Side-chain replacements in a nanobody directed at a bacterial DUF1778 protein

The site considered here, on a bacterial DUF1778 domain-containing protein, posed a problem of mixed chemistry. Its helices and strands placed leucines, valines and phenylalanines beside acidic and basic residues, so a binder had to cover nonpolar surface without stranding the charges nearby. All structures and outcomes below were computed, and no binding was measured.

The target sequence was: MDNKTKIIAAYGVKEGKGKALVFEADLANKEDADFATDLEAVSATKPQNLQEFITRLVEVQKMPKQ

The starting nanobody, of 118 residues, was: QVQLVESGGGLVQAGGSLRLSCAASGSDISGYDMGWYRQAPGKQRDFLAVIIPGNKTLYADSVKGRFTISRDNAKNTAYLQMNSLKVEDTAVYYCAADDDYDPDVYYWGQGTQVTVSS

Computed backbone of the complex, before any changes:
Amino acid sequence: MDNKTKIIAAYGVKEGKGKALVFEADLANKEDADFATDLEAVSATKPQNLQEFITRLVEVQKMPKQ
Amino acid sequence: QVQLVESGGGLVQAGGSLRLSCAASGSDISGYDMGWYRQAPGKQRDFLAVIIPGNKTLYADSVKGRFTISRDNAKNTAYLQMNSLKVEDTAVYYCAADDDYDPDVYYWGQGTQVTVSS
């Protein structure tokens, strides 16, 4: 049984090109699934560079801890 | 104030392995994003890997499967395990720390040279 999923996040996307970040998730694990969701949400905001990506990721992660 | 000191660099043959260490002082690294970067002469500094609070890791696609970032919070140290090294991995490797609560705070180490010979 293969529970691992390769999640590809991106930053600096221009004209179909961008930089890829890789996370291998066990989607049956809630922490991994939540992190994968956060990565996808940050990617959708189209960060221009790595620093923006990481900053937004940290901000998204802090929000679920209300 | 966080101070970062890299170690473990050196000369290694292609196909070999090397483990870099980043010893931190001045603050507990468990609340920081710890990352590794490298810079070859005449090139831009490249992102390699980051470990986030909660021990999630992200890798540049170019090193996924060969490099592993980790940390030991008890020793206040982050690590980069590098396997299957290639000549193109030759660079100065830098450790960095990014404060989760203050996005303007970013610390760099002085760098450690890694040279991969064919």

Numbering runs sequentially along each chain, without an antibody scheme. Initially, framework residues Tyr37 and Phe47 lay against target Leu50, and Asp61 and Lys64 against target Val22. In CDR2, Lys56 and Leu58 both met target Phe35, while Tyr59 made a backbone hydrogen bond with target Val22. A script chose the replacements, building each candidate on the current lead, at first the starting design.

With Lys56→Asn and Asp100→Tyr applied, predicted binding was reduced, and the lead stood. Lys56 had rested against target Phe23 and Phe35 and formed salt bridges with Glu31 and Asp32, whereas Asp100 in CDR3 only grazed the target. A short, neutral asparagine cannot form such bridges, a possible reason why the candidate could not be placed reliably.

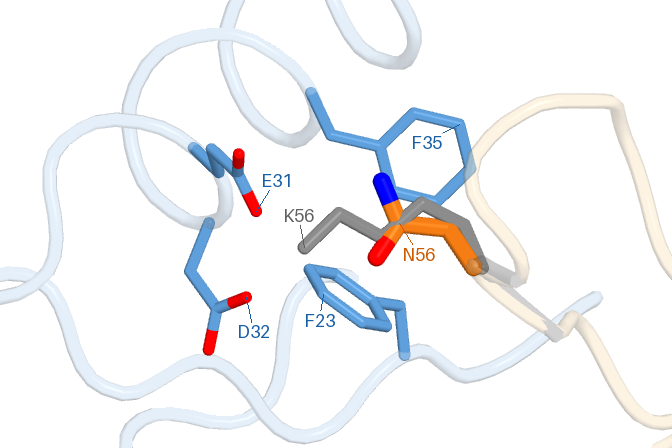
Lys56→Asn near target Phe23, Glu31, Asp32 and Phe35, with the old side chain gray, the new one orange and target residues blue. Dashes in these pictures mark polar contacts in a single prediction; some don't hold up in repeat predictions, and the text doesn't count them.

According to the prediction, the variant carrying Asp33→Lys, Leu58→Phe, Asp100→Glu and Tyr101→Phe bound worse than the current lead and was set aside. Its position was uncertain. Of the original residues, only Leu58 had substantial contacts, with target Phe35 and Leu39; a rigid ring may have fitted poorly there, although four simultaneous changes left the cause open.

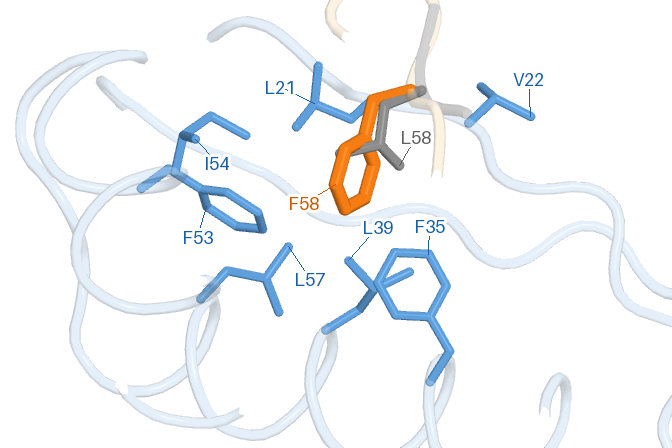
Leu58→Phe among target Leu21, Phe35, Leu39 and Phe53.

As for Gly54→Thr, the modelled candidate bound about as tightly as the current lead, which was kept. This CDR2 glycine had no consistent contact, and threonine merely brushed target Gln61, suggesting room for a small side chain but little to gain from one.

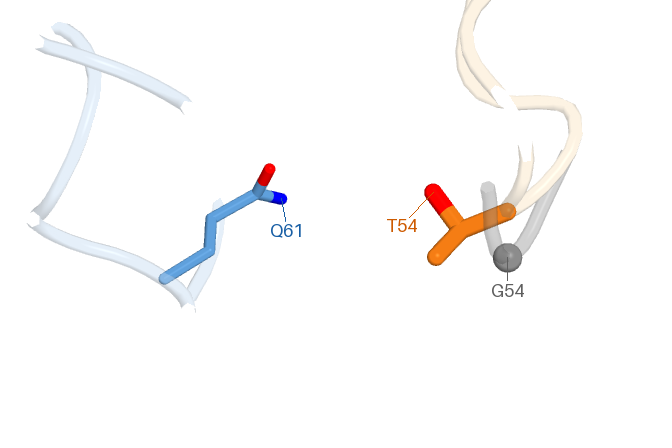
Gly54→Thr beside target Gln61.

Upon Asp98→Arg and Asp102→Ser in CDR3, the complex was predicted to form more readily, and this candidate became the lead. Asp98 had scarcely reached target Ile54. The longer arginine lay along target Ile54 and Thr55 and hydrogen-bonded to Thr55 and the backbone of Gln51. Position 102 had no steady contact either way, but both changes removed a negative charge, and their effects were not separated.

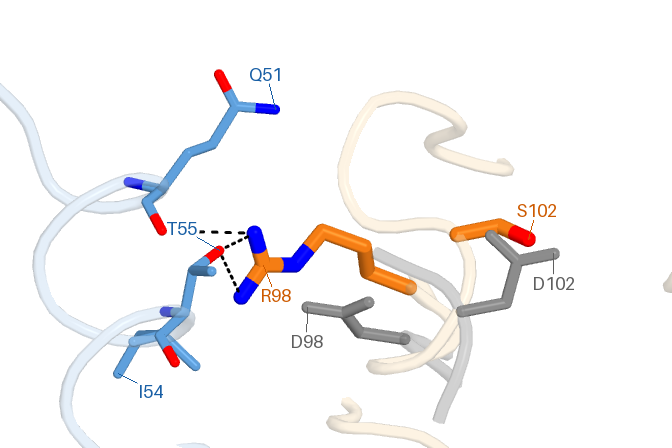
Asp98→Arg and Asp102→Ser, with target Gln51, Ile54 and Thr55.

Per the model, Leu58→Phe, Tyr59→Phe, Arg98→Phe and Tyr101→Phe together probably lowered affinity greatly, and they were discarded. No dependable arrangement emerged. Phenylalanine could not supply the side-chain hydrogen bonds of Arg98, and it again added bulk where Leu58 had met target Phe35 and Leu39. Either might have contributed.

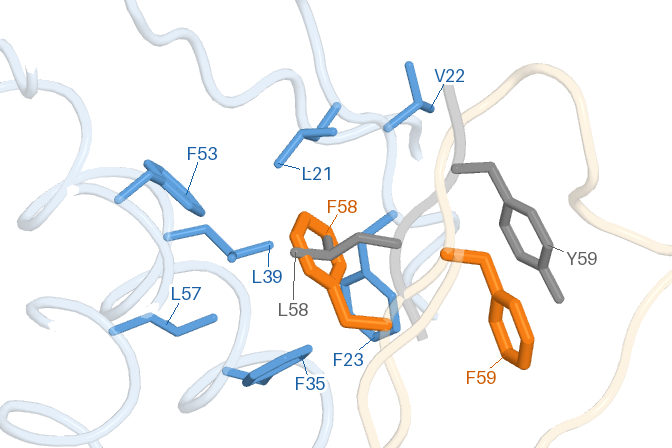
Leu58→Phe and Tyr59→Phe near target Val22, Phe23, Phe35 and Leu39.

With Lys56→Tyr and Pro103→Leu in place, binding was presumably much reduced, so the lead remained. The candidate found no settled position. Tyrosine could not reproduce the salt bridge from Lys56 to target Asp32, while losing the proline, only lightly in contact with target Thr55, may have loosened CDR3.

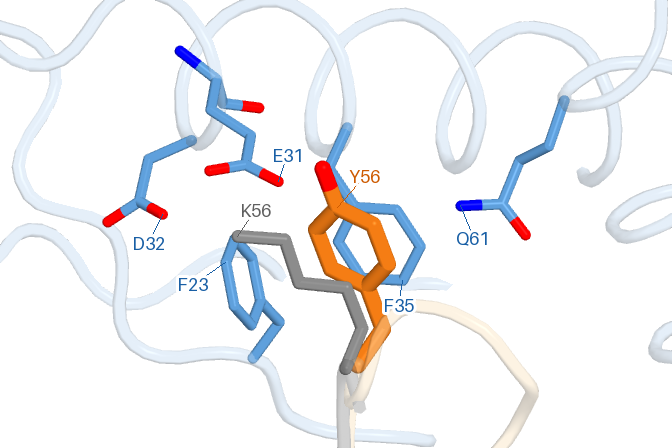
Lys56→Tyr laid onto the earlier design's pose, with target Phe23, Glu31, Asp32 and Phe35.

The Ile52→Leu variant was predicted to bind better than the current lead and succeeded it. Isoleucine at this CDR2 position had touched target Phe35 and Leu57; leucine kept only Phe35, and binder Asp61 gained a salt bridge with target Lys6. The gain belonged to this single replacement, though the local contacts did not explain it. Moving the side-chain branch may have let the binder settle differently.

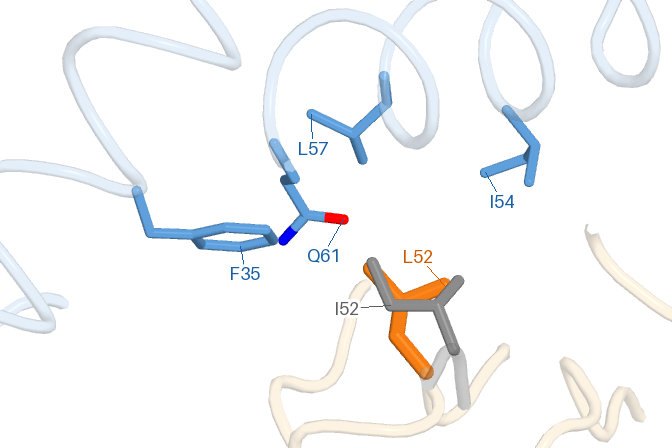
Ile52→Leu with target Phe35, Ile54, Leu57 and Gln61.

In the case of Lys56→Tyr with Arg98→Gln, computed binding was far looser, and neither was retained. The prediction gave no trustworthy placement. Two positive charges were removed together: the lysine paired with target Asp32, and the arginine that lay against target Ile54 and hydrogen-bonded to Thr55.

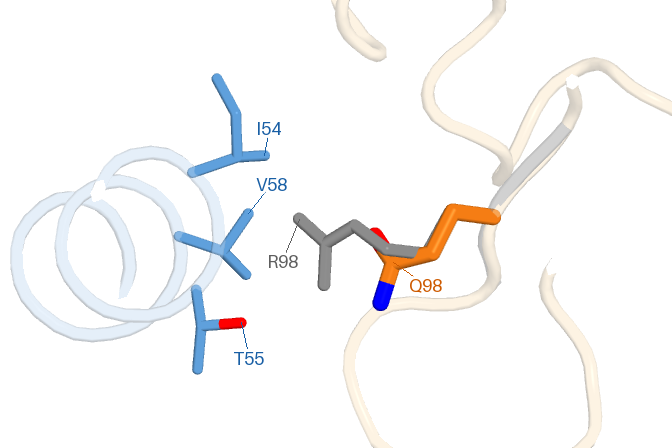
Arg98→Gln laid onto the earlier design's pose, with target Ile54, Thr55 and Val58.

After Val50→Tyr, Leu52→Arg, Lys56→Arg and Asp104→Thr, the modelled complex formed much less readily, leaving the lead unchanged. Its geometry was unresolved. Arginine preserved the charge at 56, but a second arginine introduced charge where Leu52 had met target Phe35, and tyrosine added bulk near target Ile54. This was therefore no clean test of arginine at 56.

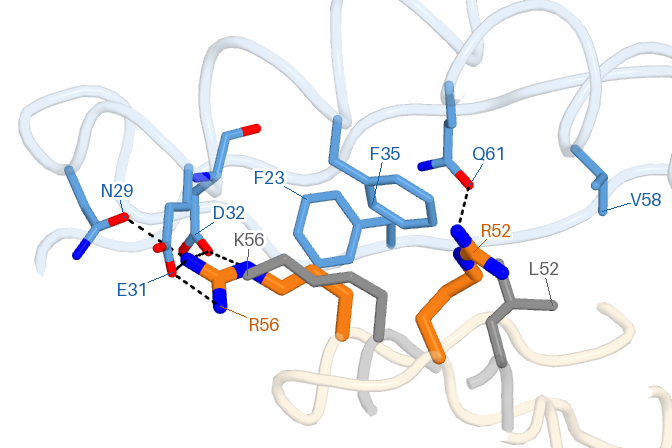
Lys56→Arg and Leu52→Arg near target Phe23, Glu31, Asp32 and Phe35.

In the model, Asp33→His, Leu58→Val, Arg98→Tyr and Tyr101→Val lowered affinity sharply, and the set was dropped. Leu58 had spanned target Phe23, Phe35 and Leu39; the shorter valine kept Phe35 and met Leu21, but lost the other two. Tyr98 stayed against target Ile54 without the hydrogen bond to Thr55, and positions 33 and 101 remained marginal. Poorer filling of the nonpolar patch was one plausible cause.

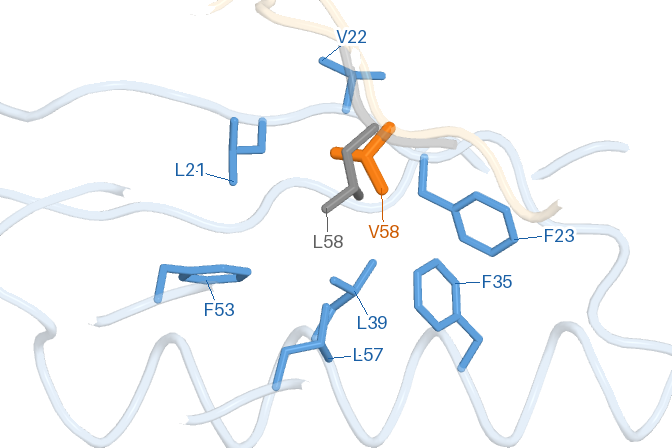
Leu58→Val among target Leu21, Phe23, Phe35 and Leu39.

With Leu58→Asp, Tyr59→Ile, Asp100→Gly and Tyr106→Val introduced, expected binding fell steeply, and the lead was kept. No credible complex was obtained. Aspartate put a carboxylate into the nonpolar patch that Leu58 had covered, which is generally costly. The smaller CDR3 residues also offered less surface where Asp100 had met target Val58 and Tyr106 had met target Gln51.

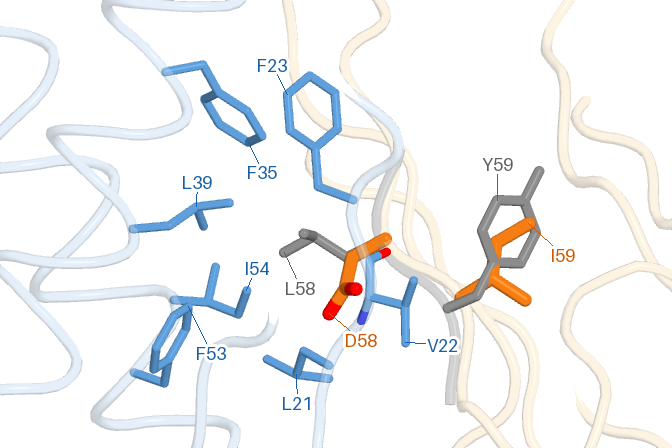
Leu58→Asp and Tyr59→Ile laid onto the earlier design's pose, with target Val22, Phe23, Phe35 and Leu39.

The prediction had the variant with Leu52→Gly, Leu58→Gln, Tyr59→His and Asp104→Ala binding far worse than the current lead, and it went no further. Its orientation remained undetermined. Both leucines had touched target Phe35; one lost its side chain and the other became polar, probably leaving that ring poorly covered.

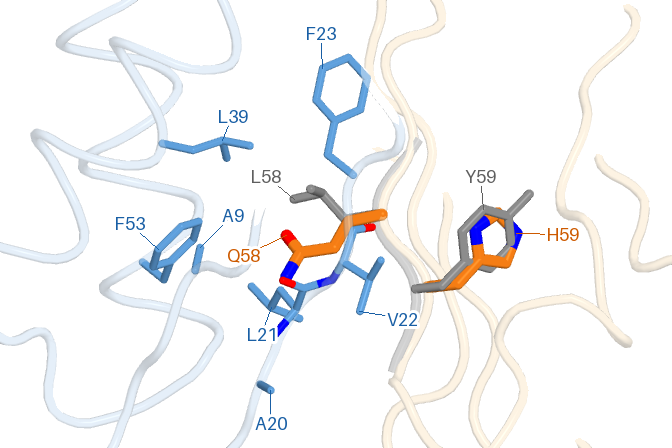
Leu58→Gln and Tyr59→His laid onto the earlier design's pose, with target Leu21, Val22, Phe23 and Leu39.

For Lys56→Ser, Tyr59→Gln, Arg98→Lys and Tyr106→Leu, computed binding was much looser, and the lead again stood. This candidate could not be positioned with confidence. Serine lacked both the charge that had engaged target Asp32 and the length that had covered Phe23 and Phe35. Lysine conserved the charge at 98, but any effect of that was obscured by the other changes.

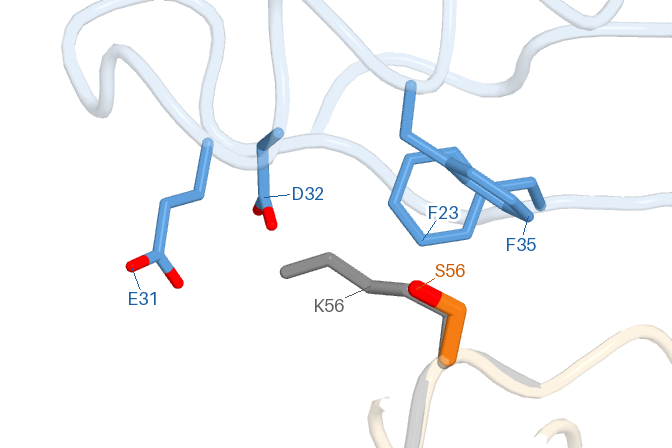
Lys56→Ser laid onto the earlier design's pose, with target Phe23, Glu31, Asp32 and Phe35.

Upon Asp33→Leu in CDR1 and Thr57→Ile in CDR2, the complex was expected to form more readily, and both were carried forward. The contacts did not account for this: position 33 still only skimmed target Ile54 and Val58, and position 57 target Val22 and Phe23. Both replacements put hydrocarbon beside nonpolar residues, which may have eased the exclusion of water.

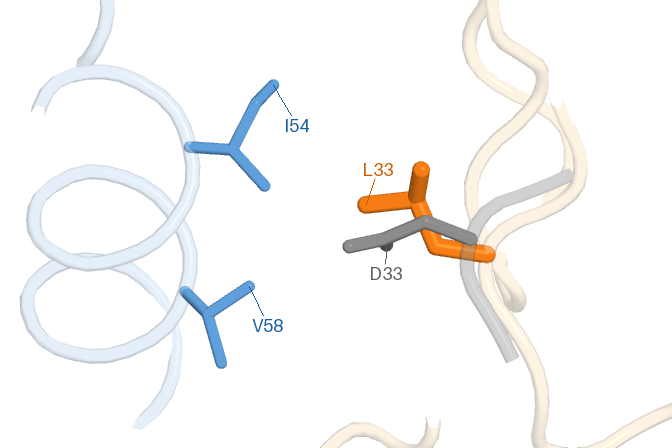
Asp33→Leu beside target Ile54 and Val58.

Per the model, Gly54→Thr, Arg98→Ile, Tyr101→Asp and Asp104→Ser probably raised affinity, and this candidate became the lead. Ile98 gave up the arginine's hydrogen bond to target Thr55 and only grazed Ile54, while Thr54 of the binder had no steady contact. However, Asp101 formed a salt bridge with target Lys62, and Ser104 a backbone hydrogen bond with target Gln51, where their predecessors had made only glancing contact. Binder Leu33 and Pro103 closed onto target Val58, and Asp100 gained a backbone hydrogen bond with Lys62. CDR3 seemed to have resettled as a whole, so no single replacement could be credited, and arginine was evidently dispensable at 98.

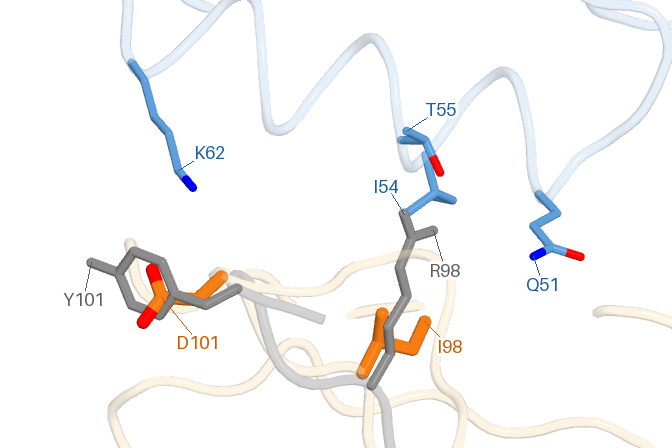
Arg98→Ile and Tyr101→Asp with target Gln51, Ile54, Thr55 and Lys62.

With Leu58→Phe and Ile98→Thr applied, predicted binding was greatly reduced, and both were rejected. Phe58 kept target Phe23 and Leu39 and reached Leu21, Phe53 and Ile54, but lost Phe35. Thr98 had no steady contact, and binder Asp61 newly touched target Ala20. The ring's wider reach may have reflected a displaced fit, although the loss of isoleucine could also have mattered.

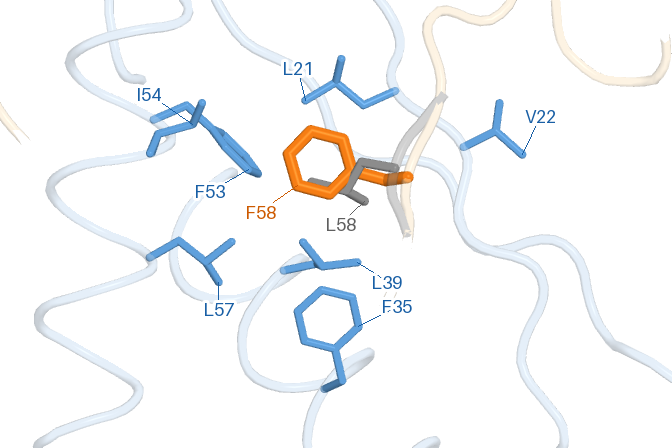
Leu58→Phe among target Leu21, Phe35, Leu39, Phe53 and Ile54.

According to the prediction, the variant with Leu33→Pro, Ile98→Trp, Asp101→Tyr and Pro103→Ala bound far worse than the current lead, which was retained. Tyr101 lost the salt bridge with target Lys62, Ala103 lost target Val58, and Pro33 hardly reached that valine. Binder Lys56 also lay less closely against target Asp32. These losses apparently outweighed the contacts of Trp98 with target Leu50 and Ile54, a new one from Leu52 to target Leu57, and a substitute salt bridge from Asp100 to Lys62.

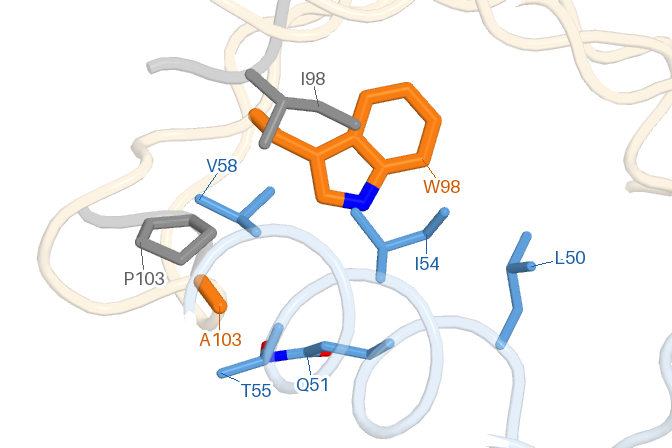
Pro103→Ala and Ile98→Trp with target Leu50, Ile54, Thr55 and Val58.

Regarding Ile57→Phe, Tyr59→Arg, Ser104→Thr and Tyr106→Phe, modelled binding was looser, and the set was not adopted. Positions 57, 104 and 106 kept their contacts, and binder Asp61 again reached target Ala20. Arg59 preserved the backbone hydrogen bond with target Val22 and gained a salt bridge with Glu24, but binder Lys64 lost its own bridge to Glu24 and its contact with Val22. The arginine may simply have displaced an existing partner.

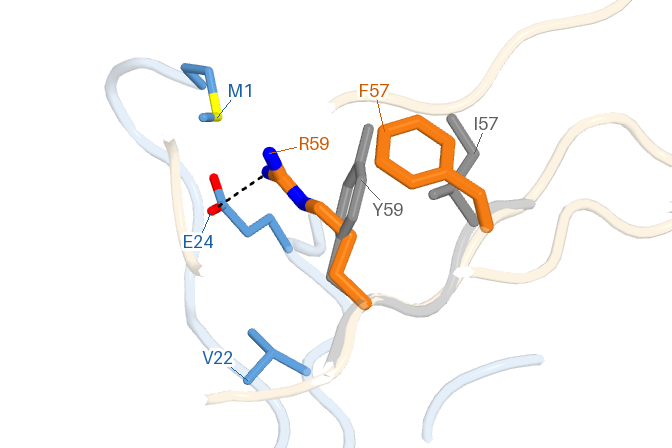
Tyr59→Arg and Ile57→Phe with target Met1, Val22 and Glu24.

The best design was thus the last lead, which differed from the start by Asp33→Leu, Ile52→Leu, Gly54→Thr, Thr57→Ile, Asp98→Ile, Tyr101→Asp, Asp102→Ser and Asp104→Ser. It was predicted to bind far better than the starting nanobody, with a confidently modelled interface.

Its sequence was: QVQLVESGGGLVQAGGSLRLSCAASGSDISGYLMGWYRQAPGKQRDFLAVILPTNKILYADSVKGRFTISRDNAKNTAYLQMNSLKVEDTAVYYCAAIDDDSPSVYYWGQGTQVTVSS

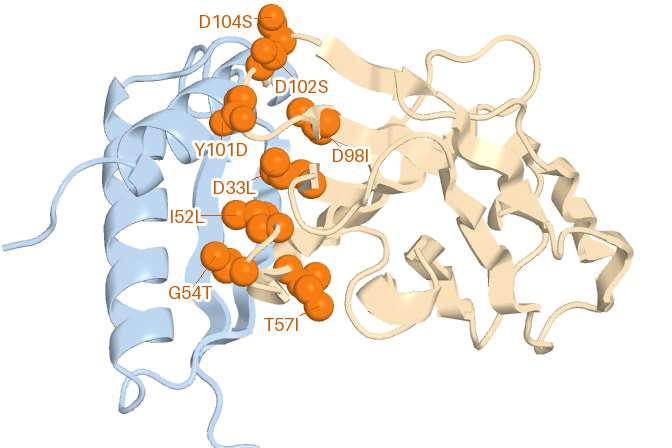
The whole final complex, with the target pale blue, the binder pale orange and side chains differing from the start as orange spheres.

The predictions favored a binder anchored through CDR2, with leucines at 52 and 58 against target Phe35 and a lysine at 56 to cover Phe23 and Phe35 while pairing with Glu31 and Asp32. Alongside these, binder Tyr59 held the backbone of target Val22, Lys64 paired with target Glu24, and Tyr37 and Phe47 covered target Leu50. Along the helix from target Gln51 to Lys62, the favored combination was nonpolar Leu33 and Pro103 against Val58, an acidic residue at 101 for Lys62, and Ser104 and Tyr106 at Gln51. Position 98 accepted arginine or isoleucine in different settings, and binder positions 54 and 102 made no steady contact.

The predictions disfavored every candidate that replaced Lys56, Leu58 or Tyr59, and every one with an aromatic residue at 98, although these changes always came with others. On that evidence, the things to avoid were removing the charge at 56, making 58 polar, shorter or bulkier, and adding a contact at the expense of one already formed.